Interviewer: An arginine stands out on the helical face of this target, a bacterial GatB/YqeY domain-containing protein. The target's sequence is: MSLLERVQKDMVSAMKAKEELRLNAIRMIKAALLKHKADTMQEADEAAEMKILSSLIKQRRESADMFRKGGREDQALKEEAELKLIEGYMPAAAGEEEIERAIEAAMAETGITSLKQMGVVMKAAQAKLAGKRVDGKAMSEKVRSKLS

The starting binder is an antibody Fv, numbered sequentially along each chain: VH: DVQLQESGPSLVKPSQTLSLTCSVTGDSISRNFWSWIRKFPGNRLEYMGYVVNGGFRYYNPSLKSRISITRDTSKNQYYLDLNSVTTEDTATYYCANEELDYWGQGTLVTVSA VL: DIVLTQSPATLSVTPGNSVSLSCRASQSVSELLHWYQQKSHESPRLLIKFADFRESGIPSRFSGSGSGTDFTLSINSVETEDFGMYFCQQLKGLPFTFGGGTKLEIK

Modelled complex:
């Protein structure tokens, strides 16, 4: 089930349960996914879904910060509640073992043994983990460790 | 209790830009997305597009590059600009929220020489 | 674009009788369809959202049914204030689209 199909189903559920903040978060996700489909004439793939969700989360965090600077704590809390709801749609995090295997496969595929080319290994490993959420700092530390 | 109200000119000449304002009370336009819809003579409704806080917008391809929807969160207003109008753009223009359960009163814009 | 075809274009009814208005989508819109009433010189009024969920403040004589491509708005015992235009609208895909409307008029 695509993210768009999931959020459209969840929209009906949230409306019937009168979960206003959840409904608002879902509407934001739906709007972004529908725009992507309209702009590209294709549904978002898993990478585009993650990029869209990450962008929405960033925007909500920035908006909450702006509301707090303006003395609007009530609005900041609403933004943060919606942010948390959007995070619930993020793909499952890649497990430590998955990350290790992806790095090892990327190093084998690229033949890279030098820290100077760490970015190429990172890109190759990230491609092998498509569809999963990966902590970039944790992954970069593992890659650096294996190349040193 | 959300209220929306359109304002702007009722008459625009062909080739000019039609510019409308939607003033929103009872909710913040920095949340959700906000739409423009128009109704042509003959009762045909057309969804024109929306604006979302955070900068992305959707425009109906039927309007191509002629449409722009912008906002000013400090005034709690959002705007429609439609460039290079023709008599075919004569319609009643509405602003509305995303669910289209709150609509403005509508403003008739006539495009005539 | 998803095309919504409403029928009939005009429906004449004596107050007190019941009617059904049809909306057919060119492709599945699941349950993502709204019904509106619009009287002369007024903005559209949301009646039914998501195919069958009556909006707050809408009389119980209005009901919606359907899913996928075939949708119905039913009005039991039509009252004189019910005369006007009725539109369906899909929210499945952009651009969102409306049906051409059904005019409900006194017989």

What surrounds that arginine?

Designer: The target's Arg27 faces VH Glu98 and Glu99. To one side, VL covers the target's Gln8, Val12 and Met15; to the other, VH covers Met28 and Ala31 and reaches Glu79 and Glu82. Every structure and binding effect here is a computer prediction, with nothing measured. Residues labelled VH or VL are the binder's, and the rest are the target's.

Interviewer: The first trial puts proline in place of VH Asn53. Should I worry about binding?

Designer: Yes, it is predicted to worsen sharply. Asn53 only grazes Met28, Gln59, Arg60 and Ser63, yet the variant has no reliable docked position. Proline restricts the backbone and lacks an amide hydrogen, so it may distort CDR-H2. The starting sequence remains the working design.

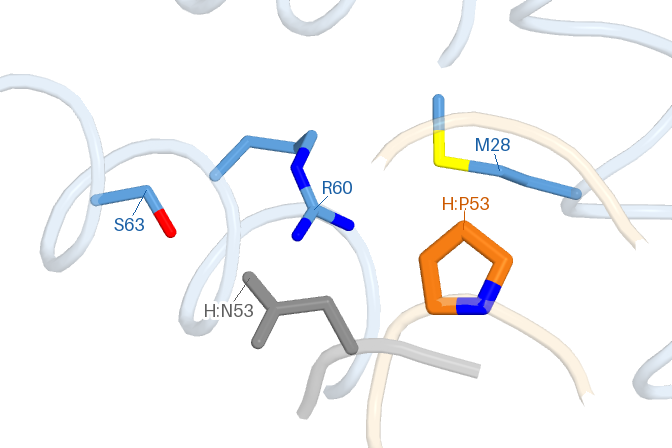
Proline in place of VH Asn53 near Met28, Arg60 and Ser63, with the old side chain gray, the new orange and target residues blue. Throughout, dashed lines are the polar contacts of just the one model drawn; the description keeps to bonds found in a majority of the models.

Interviewer: Is binding worse or better with tyrosine in place of VH Phe56 and glutamine in place of VH Tyr58?

Designer: Far worse, by prediction. Phe56 lies against Ala31, Ala32 and Lys35, while Tyr58 just brushes Ala38. An added hydroxyl might fit that surface poorly, but with paired swaps and no trustworthy placement, the cause stays open.

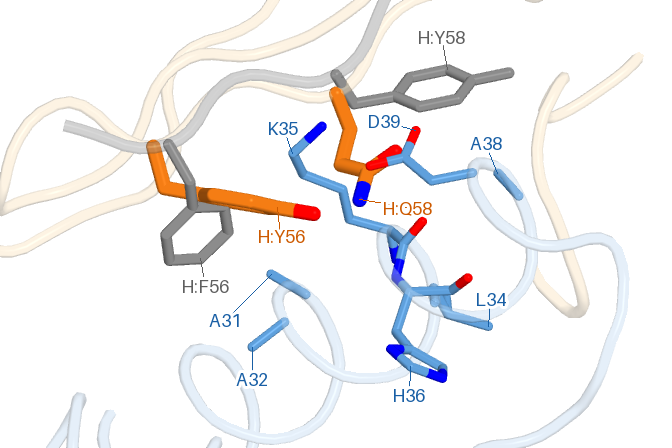
Tyrosine in place of VH Phe56 and glutamine in place of VH Tyr58, overlaid on the earlier pose near Ala31, Lys35 and Ala38.

Interviewer: Do valine in place of VH Ser30 and tryptophan in place of VL Glu31 weaken or strengthen the grip?

Designer: They greatly weaken the predicted grip. Ser30 sits at the edge of Phe67 and Glu79, and VL Glu31 rests on Val12. Valine removes a hydroxyl and tryptophan adds bulk. Either could matter, but the docking is too uncertain to say.

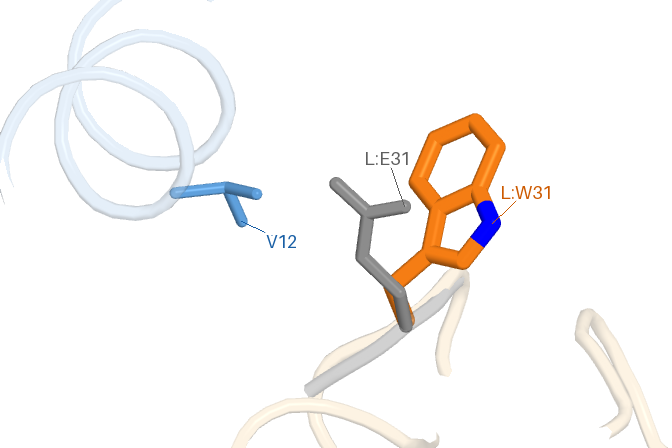
Tryptophan in place of VL Glu31, beside Val12.

Interviewer: Should I be concerned about tyrosine in place of VL Lys92?

Designer: No, it should enhance binding. Both residues pack against Gln8 and hydrogen-bond to it through their backbone, so the contacts alone don't explain the gain. A flat ring may cover glutamine better than a flexible, charged chain does. The tyrosine enters the working design.

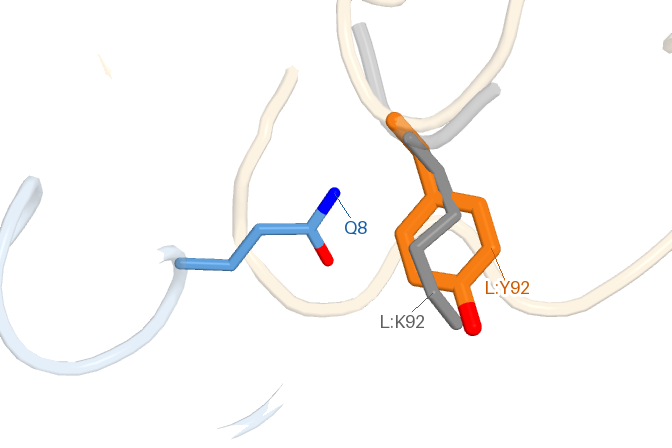
Tyrosine in place of VL Lys92, beside Gln8.

Interviewer: With serine in place of VH Arg31 and glycine in place of VH Asp101, is binding worse or better?

Designer: Better, as modelled. Arg31 touches Phe67 and Lys78 and forms salt bridges with Glu79 and Glu82. Serine instead sits against Asn24 and hydrogen-bonds to Glu82. Its neighbors engage too: VH Asp27 pairs with Lys78, VH Ser30 bonds to Glu79, and VH Asn32 to Asn24, although VH Glu98 lets go of Arg27.

A smaller residue may let CDR-H1 settle closer. Position 101 makes no lasting contact either way, but could affect loop shape, so the credit can't be divided. Both swaps carry forward.

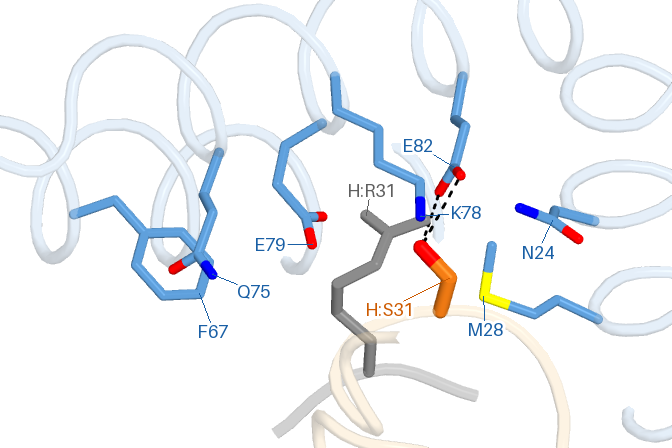
Serine in place of VH Arg31, with Asn24, Lys78, Glu79 and Glu82.

Interviewer: Do asparagine in place of VH Leu100 and leucine in place of VL Ser30 loosen or tighten the hold?

Designer: They are expected to loosen it. Leu100 packs against Met15, Leu23 and Arg27. Asparagine trades that for a hydrogen bond to Arg27, while VH Asn32 and Asn97 lose theirs to the same arginine. VL position 30 stays clear of the target. Lost nonpolar packing is a plausible cause, and neither swap is kept.

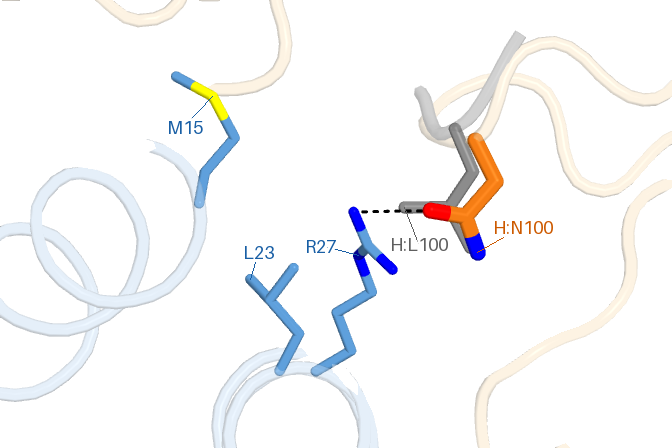
Asparagine in place of VH Leu100, with Met15, Leu23 and Arg27.

Interviewer: In VH, take glycine in place of Asn32, alanine in place of Val52 and proline in place of Asn53. Is that cause for worry?

Designer: Yes, predicted binding falls steeply. In the working design, Asn32 hydrogen-bonds to Asn24 and Arg27, Val52 touches Met28, and the Asn53 backbone bonds to Arg60. None of the replacements keeps a stable contact, and the CDR-H1 links to Lys78 and Glu79 go too. Any of these swaps could contribute.

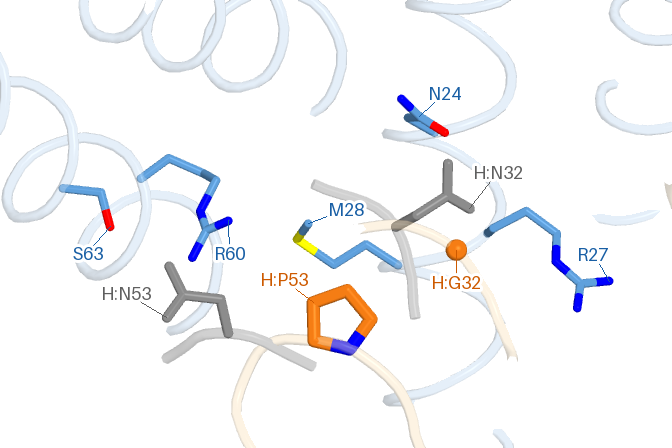
Glycine in place of VH Asn32 and proline in place of VH Asn53, with Asn24, Arg27 and Arg60.

Interviewer: Is binding worse or better with alanine in place of VH Arg57, leucine in place of VL Ser30 and phenylalanine in place of VL Leu32?

Designer: The prediction is better. VL Leu32 reaches only Gln8, whereas phenylalanine covers Val12 as well. VH position 57 bonds to Lys35 through its backbone, which alanine preserves. VL Leu30 stays off the target, and VH Glu99 loses a salt bridge to Lys30. The wider ring is an appealing explanation, though it is never tried alone. All these swaps join the working design.

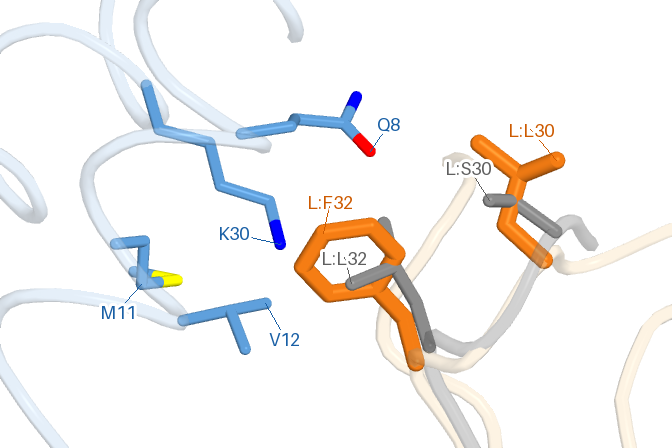
Phenylalanine in place of VL Leu32 and leucine in place of VL Ser30, with Gln8, Met11, Val12 and Lys30.

Interviewer: Does serine in place of VH Tyr50 weaken or strengthen the grip?

Designer: It weakens the modelled grip severely. Tyrosine packs on Ala31 and hydrogen-bonds to its backbone. Serine also has a hydroxyl, but appears too short to deliver it. The binder shifts, and the CDR-H1 contacts with Phe67, Lys78 and Glu79 disappear. This lone swap suggests that Tyr50 helps position the whole Fv, so it stays.

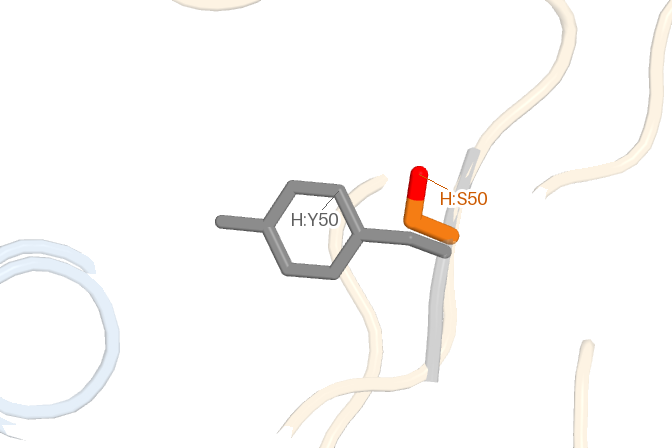
Serine in place of VH Tyr50, with the old binder overlaid on the new pose.

Interviewer: Should I worry about glycine in place of VH Tyr50, serine in place of VH Phe56 and methionine in place of VL Tyr92?

Designer: Yes, binding is expected to be much worse. Glycine loses Ala31, and serine merely skims Lys35 where Phe56 covered Ala31, Ala32 and Lys35. Methionine still touches Gln8. New contacts with Met28 and Ala38 apparently don't compensate. Given the previous trial, losing Tyr50 might be enough by itself.

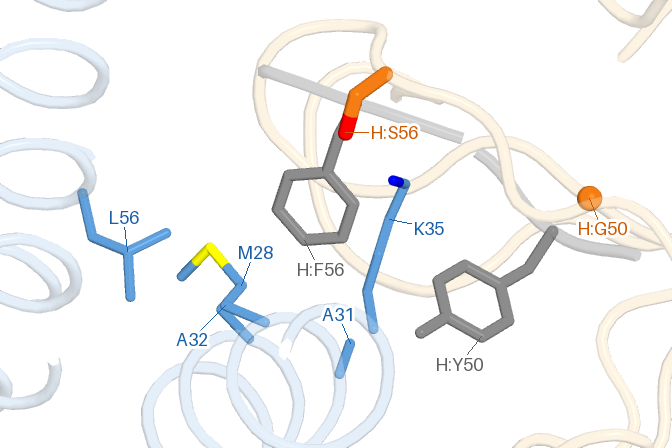
Glycine in place of VH Tyr50 and serine in place of VH Phe56, with Ala31, Ala32 and Lys35.

Interviewer: Is binding worse or better with threonine in place of VH Phe56, alanine in place of VH Tyr58 and glutamate in place of VL Leu94?

Designer: Much worse, computationally, with no dependable complex to inspect. The swaps remove the rings near Ala31, Lys35 and Ala38, and put a charge where leucine meets Leu34. That probably suits a largely nonpolar stretch badly, though no one swap can be blamed.

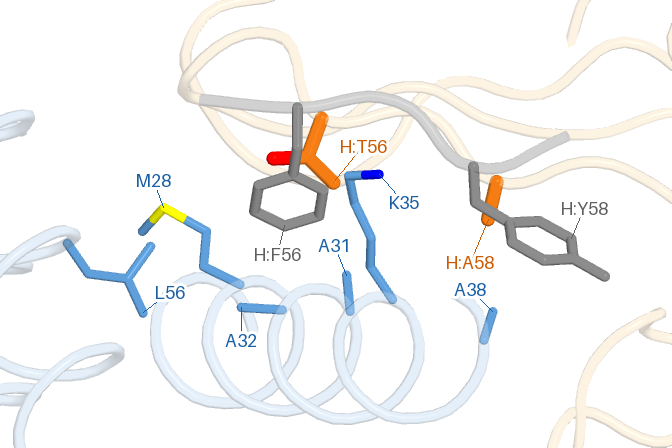
Threonine in place of VH Phe56 and alanine in place of VH Tyr58, with Ala31, Lys35 and Ala38.

Interviewer: Does glutamate in place of VL Leu91 loosen or tighten the hold?

Designer: It loosens it, according to the prediction. Glutamate keeps the backbone bond to Lys30 and adds a salt bridge to Arg27. But VH Asn32 loses its bond to Asn24, and VH Ser31 switches from Glu82 to Glu79, which VH Ser30 releases. Arg27 already has VH Glu99 as a partner, so another acid may not repay the cost of shedding its water. Leucine stays.

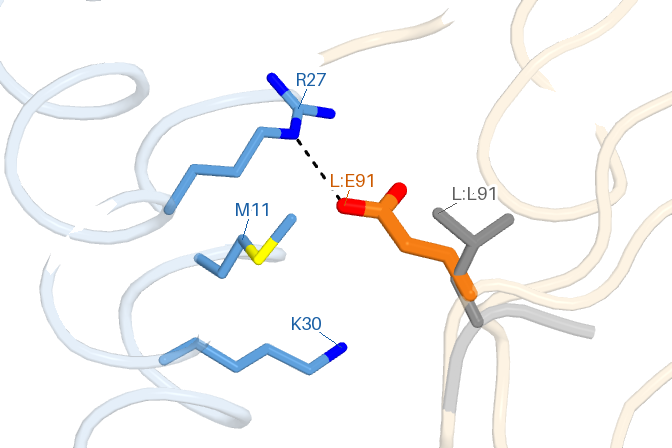
Glutamate in place of VL Leu91, with Met11, Arg27 and Lys30.

Interviewer: Might glycine in place of VH Asn32 and lysine in place of VL Tyr92 harm binding?

Designer: Yes, the predicted drop is large. Glycine has no side chain to replace the hydrogen bonds to Asn24 and Arg27, and VH Leu100 also slips off Arg27. Lysine only brushes Gln8 and Leu34, reversing an earlier favorable swap. Both changes may contribute.

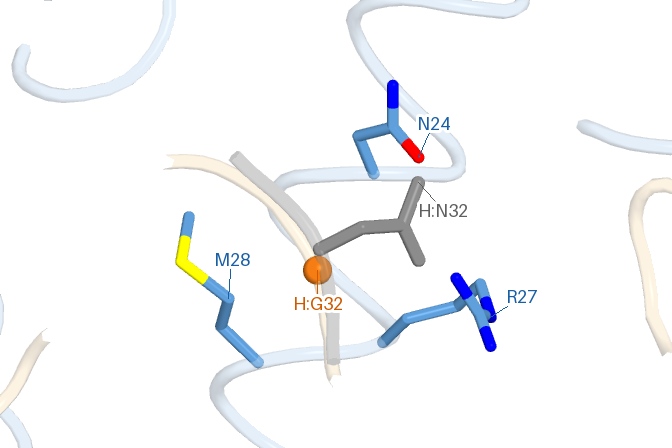
Glycine in place of VH Asn32, with Asn24, Arg27 and Met28.

Interviewer: Is binding worse or better with asparagine in place of VH Tyr50 and tryptophan in place of VL Phe96?

Designer: Far worse in the model. Asparagine fails to hold Ala31, and tryptophan loses the contact phenylalanine makes with Leu34. The Fv moves, bringing VH Phe33 onto Lys30 and Leu34 while CDR-H1 contacts with Lys78 and Glu79 break. This resembles serine at VH position 50, so tryptophan's own effect is unclear.

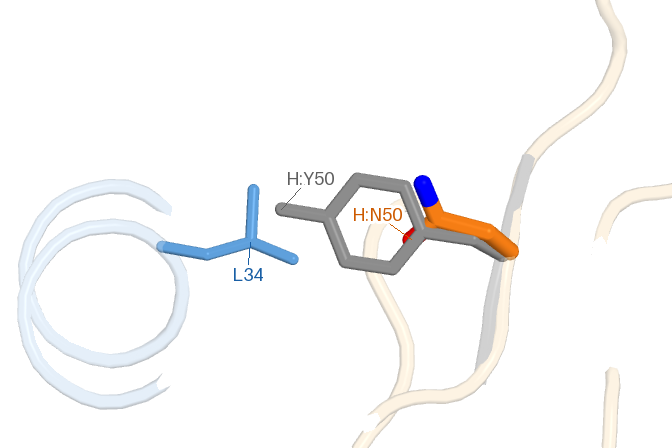
Asparagine in place of VH Tyr50 near Leu34, with the old binder overlaid on the new pose.

Interviewer: Do glycine in place of VL Asp52 and asparagine in place of VL Leu94 weaken or strengthen the grip?

Designer: They should weaken it greatly. Glycine gives up a faint contact with Lys16. Asparagine still touches Leu34, though a polar amide is probably a poorer partner for it. Across the interface, CDR-H1 loses hydrogen bonds to Asn24, Glu79 and Glu82, which the local changes don't readily explain.

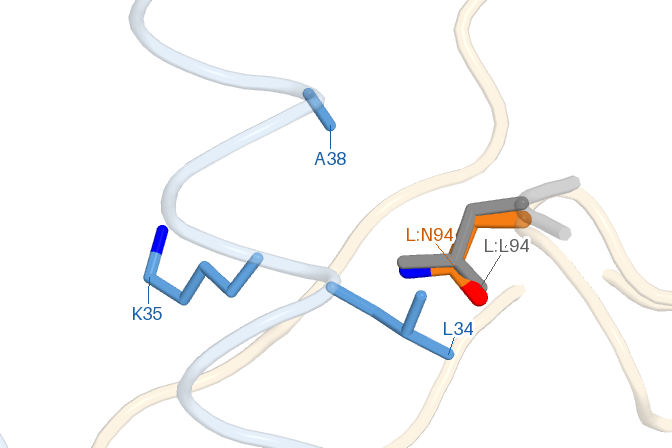
Asparagine in place of VL Leu94, with Leu34, Lys35 and Ala38.

Interviewer: Should tyrosine in place of VH Asn32 and glutamine in place of VL Leu94 concern me?

Designer: Yes, predicted binding is far poorer, and no convincing docked arrangement emerges. Tyrosine may be too large for the spot between Asn24 and Arg27, and glutamine again offers Leu34 a polar partner. Their effects can't be separated.

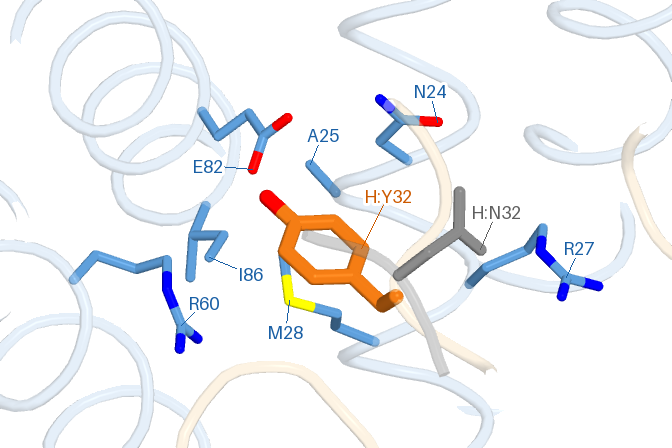
Tyrosine in place of VH Asn32, overlaid on the earlier pose near Asn24, Arg27 and Met28.

Interviewer: Which design comes out best overall?

Designer: The one carrying VH Ser31, Ala57 and Gly101 with VL Leu30, Phe32 and Tyr92. Its interface is confidently modelled, and its predicted binding is far better than the start's. Its sequence is: VH: DVQLQESGPSLVKPSQTLSLTCSVTGDSISSNFWSWIRKFPGNRLEYMGYVVNGGFAYYNPSLKSRISITRDTSKNQYYLDLNSVTTEDTATYYCANEELGYWGQGTLVTVSA VL: DIVLTQSPATLSVTPGNSVSLSCRASQSVLEFLHWYQQKSHESPRLLIKFADFRESGIPSRFSGSGSGTDFTLSINSVETEDFGMYFCQQLYGLPFTFGGGTKLEIK

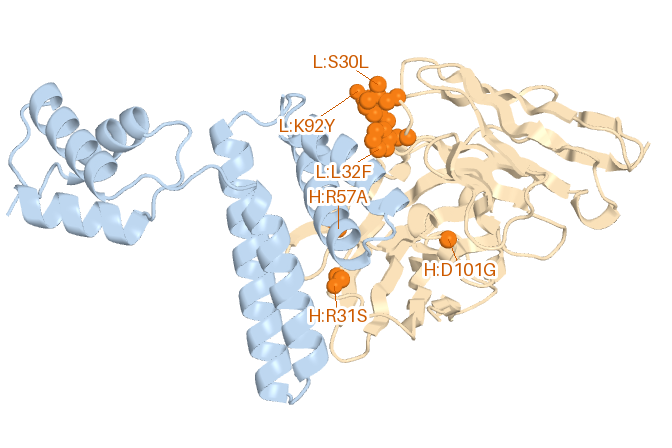
The final complex, with the target pale blue, the binder pale orange and side chains that differ from the start as orange spheres.

Interviewer: What does this target want from a binder?

Designer: Around Arg27, the predictions favor a mixed setting: an acid at VH 99, asparagines at VH 32 and 97, and leucine at VH 100. Toward Glu79 and Glu82 they favor small hydrogen-bonding residues at VH 30 and 31, with VH Asp27 meeting Lys78.

Along Ala31 and Leu34, they favor VH Tyr50 for its reach and hydroxyl, with nonpolar side chains at VH 56, VL 94 and VL 96. The stretch from Gln8 to Met15 suits aromatic rings at VL 32, 50, 53 and 92.

The clearest things to avoid, from single swaps, are shortening VH Tyr50, proline at VH 53 and an extra acid at VL 91. Combined swaps also caution against glycine or a bulky ring at VH 32, and polar residues at VH 56, VH 100 or VL 94.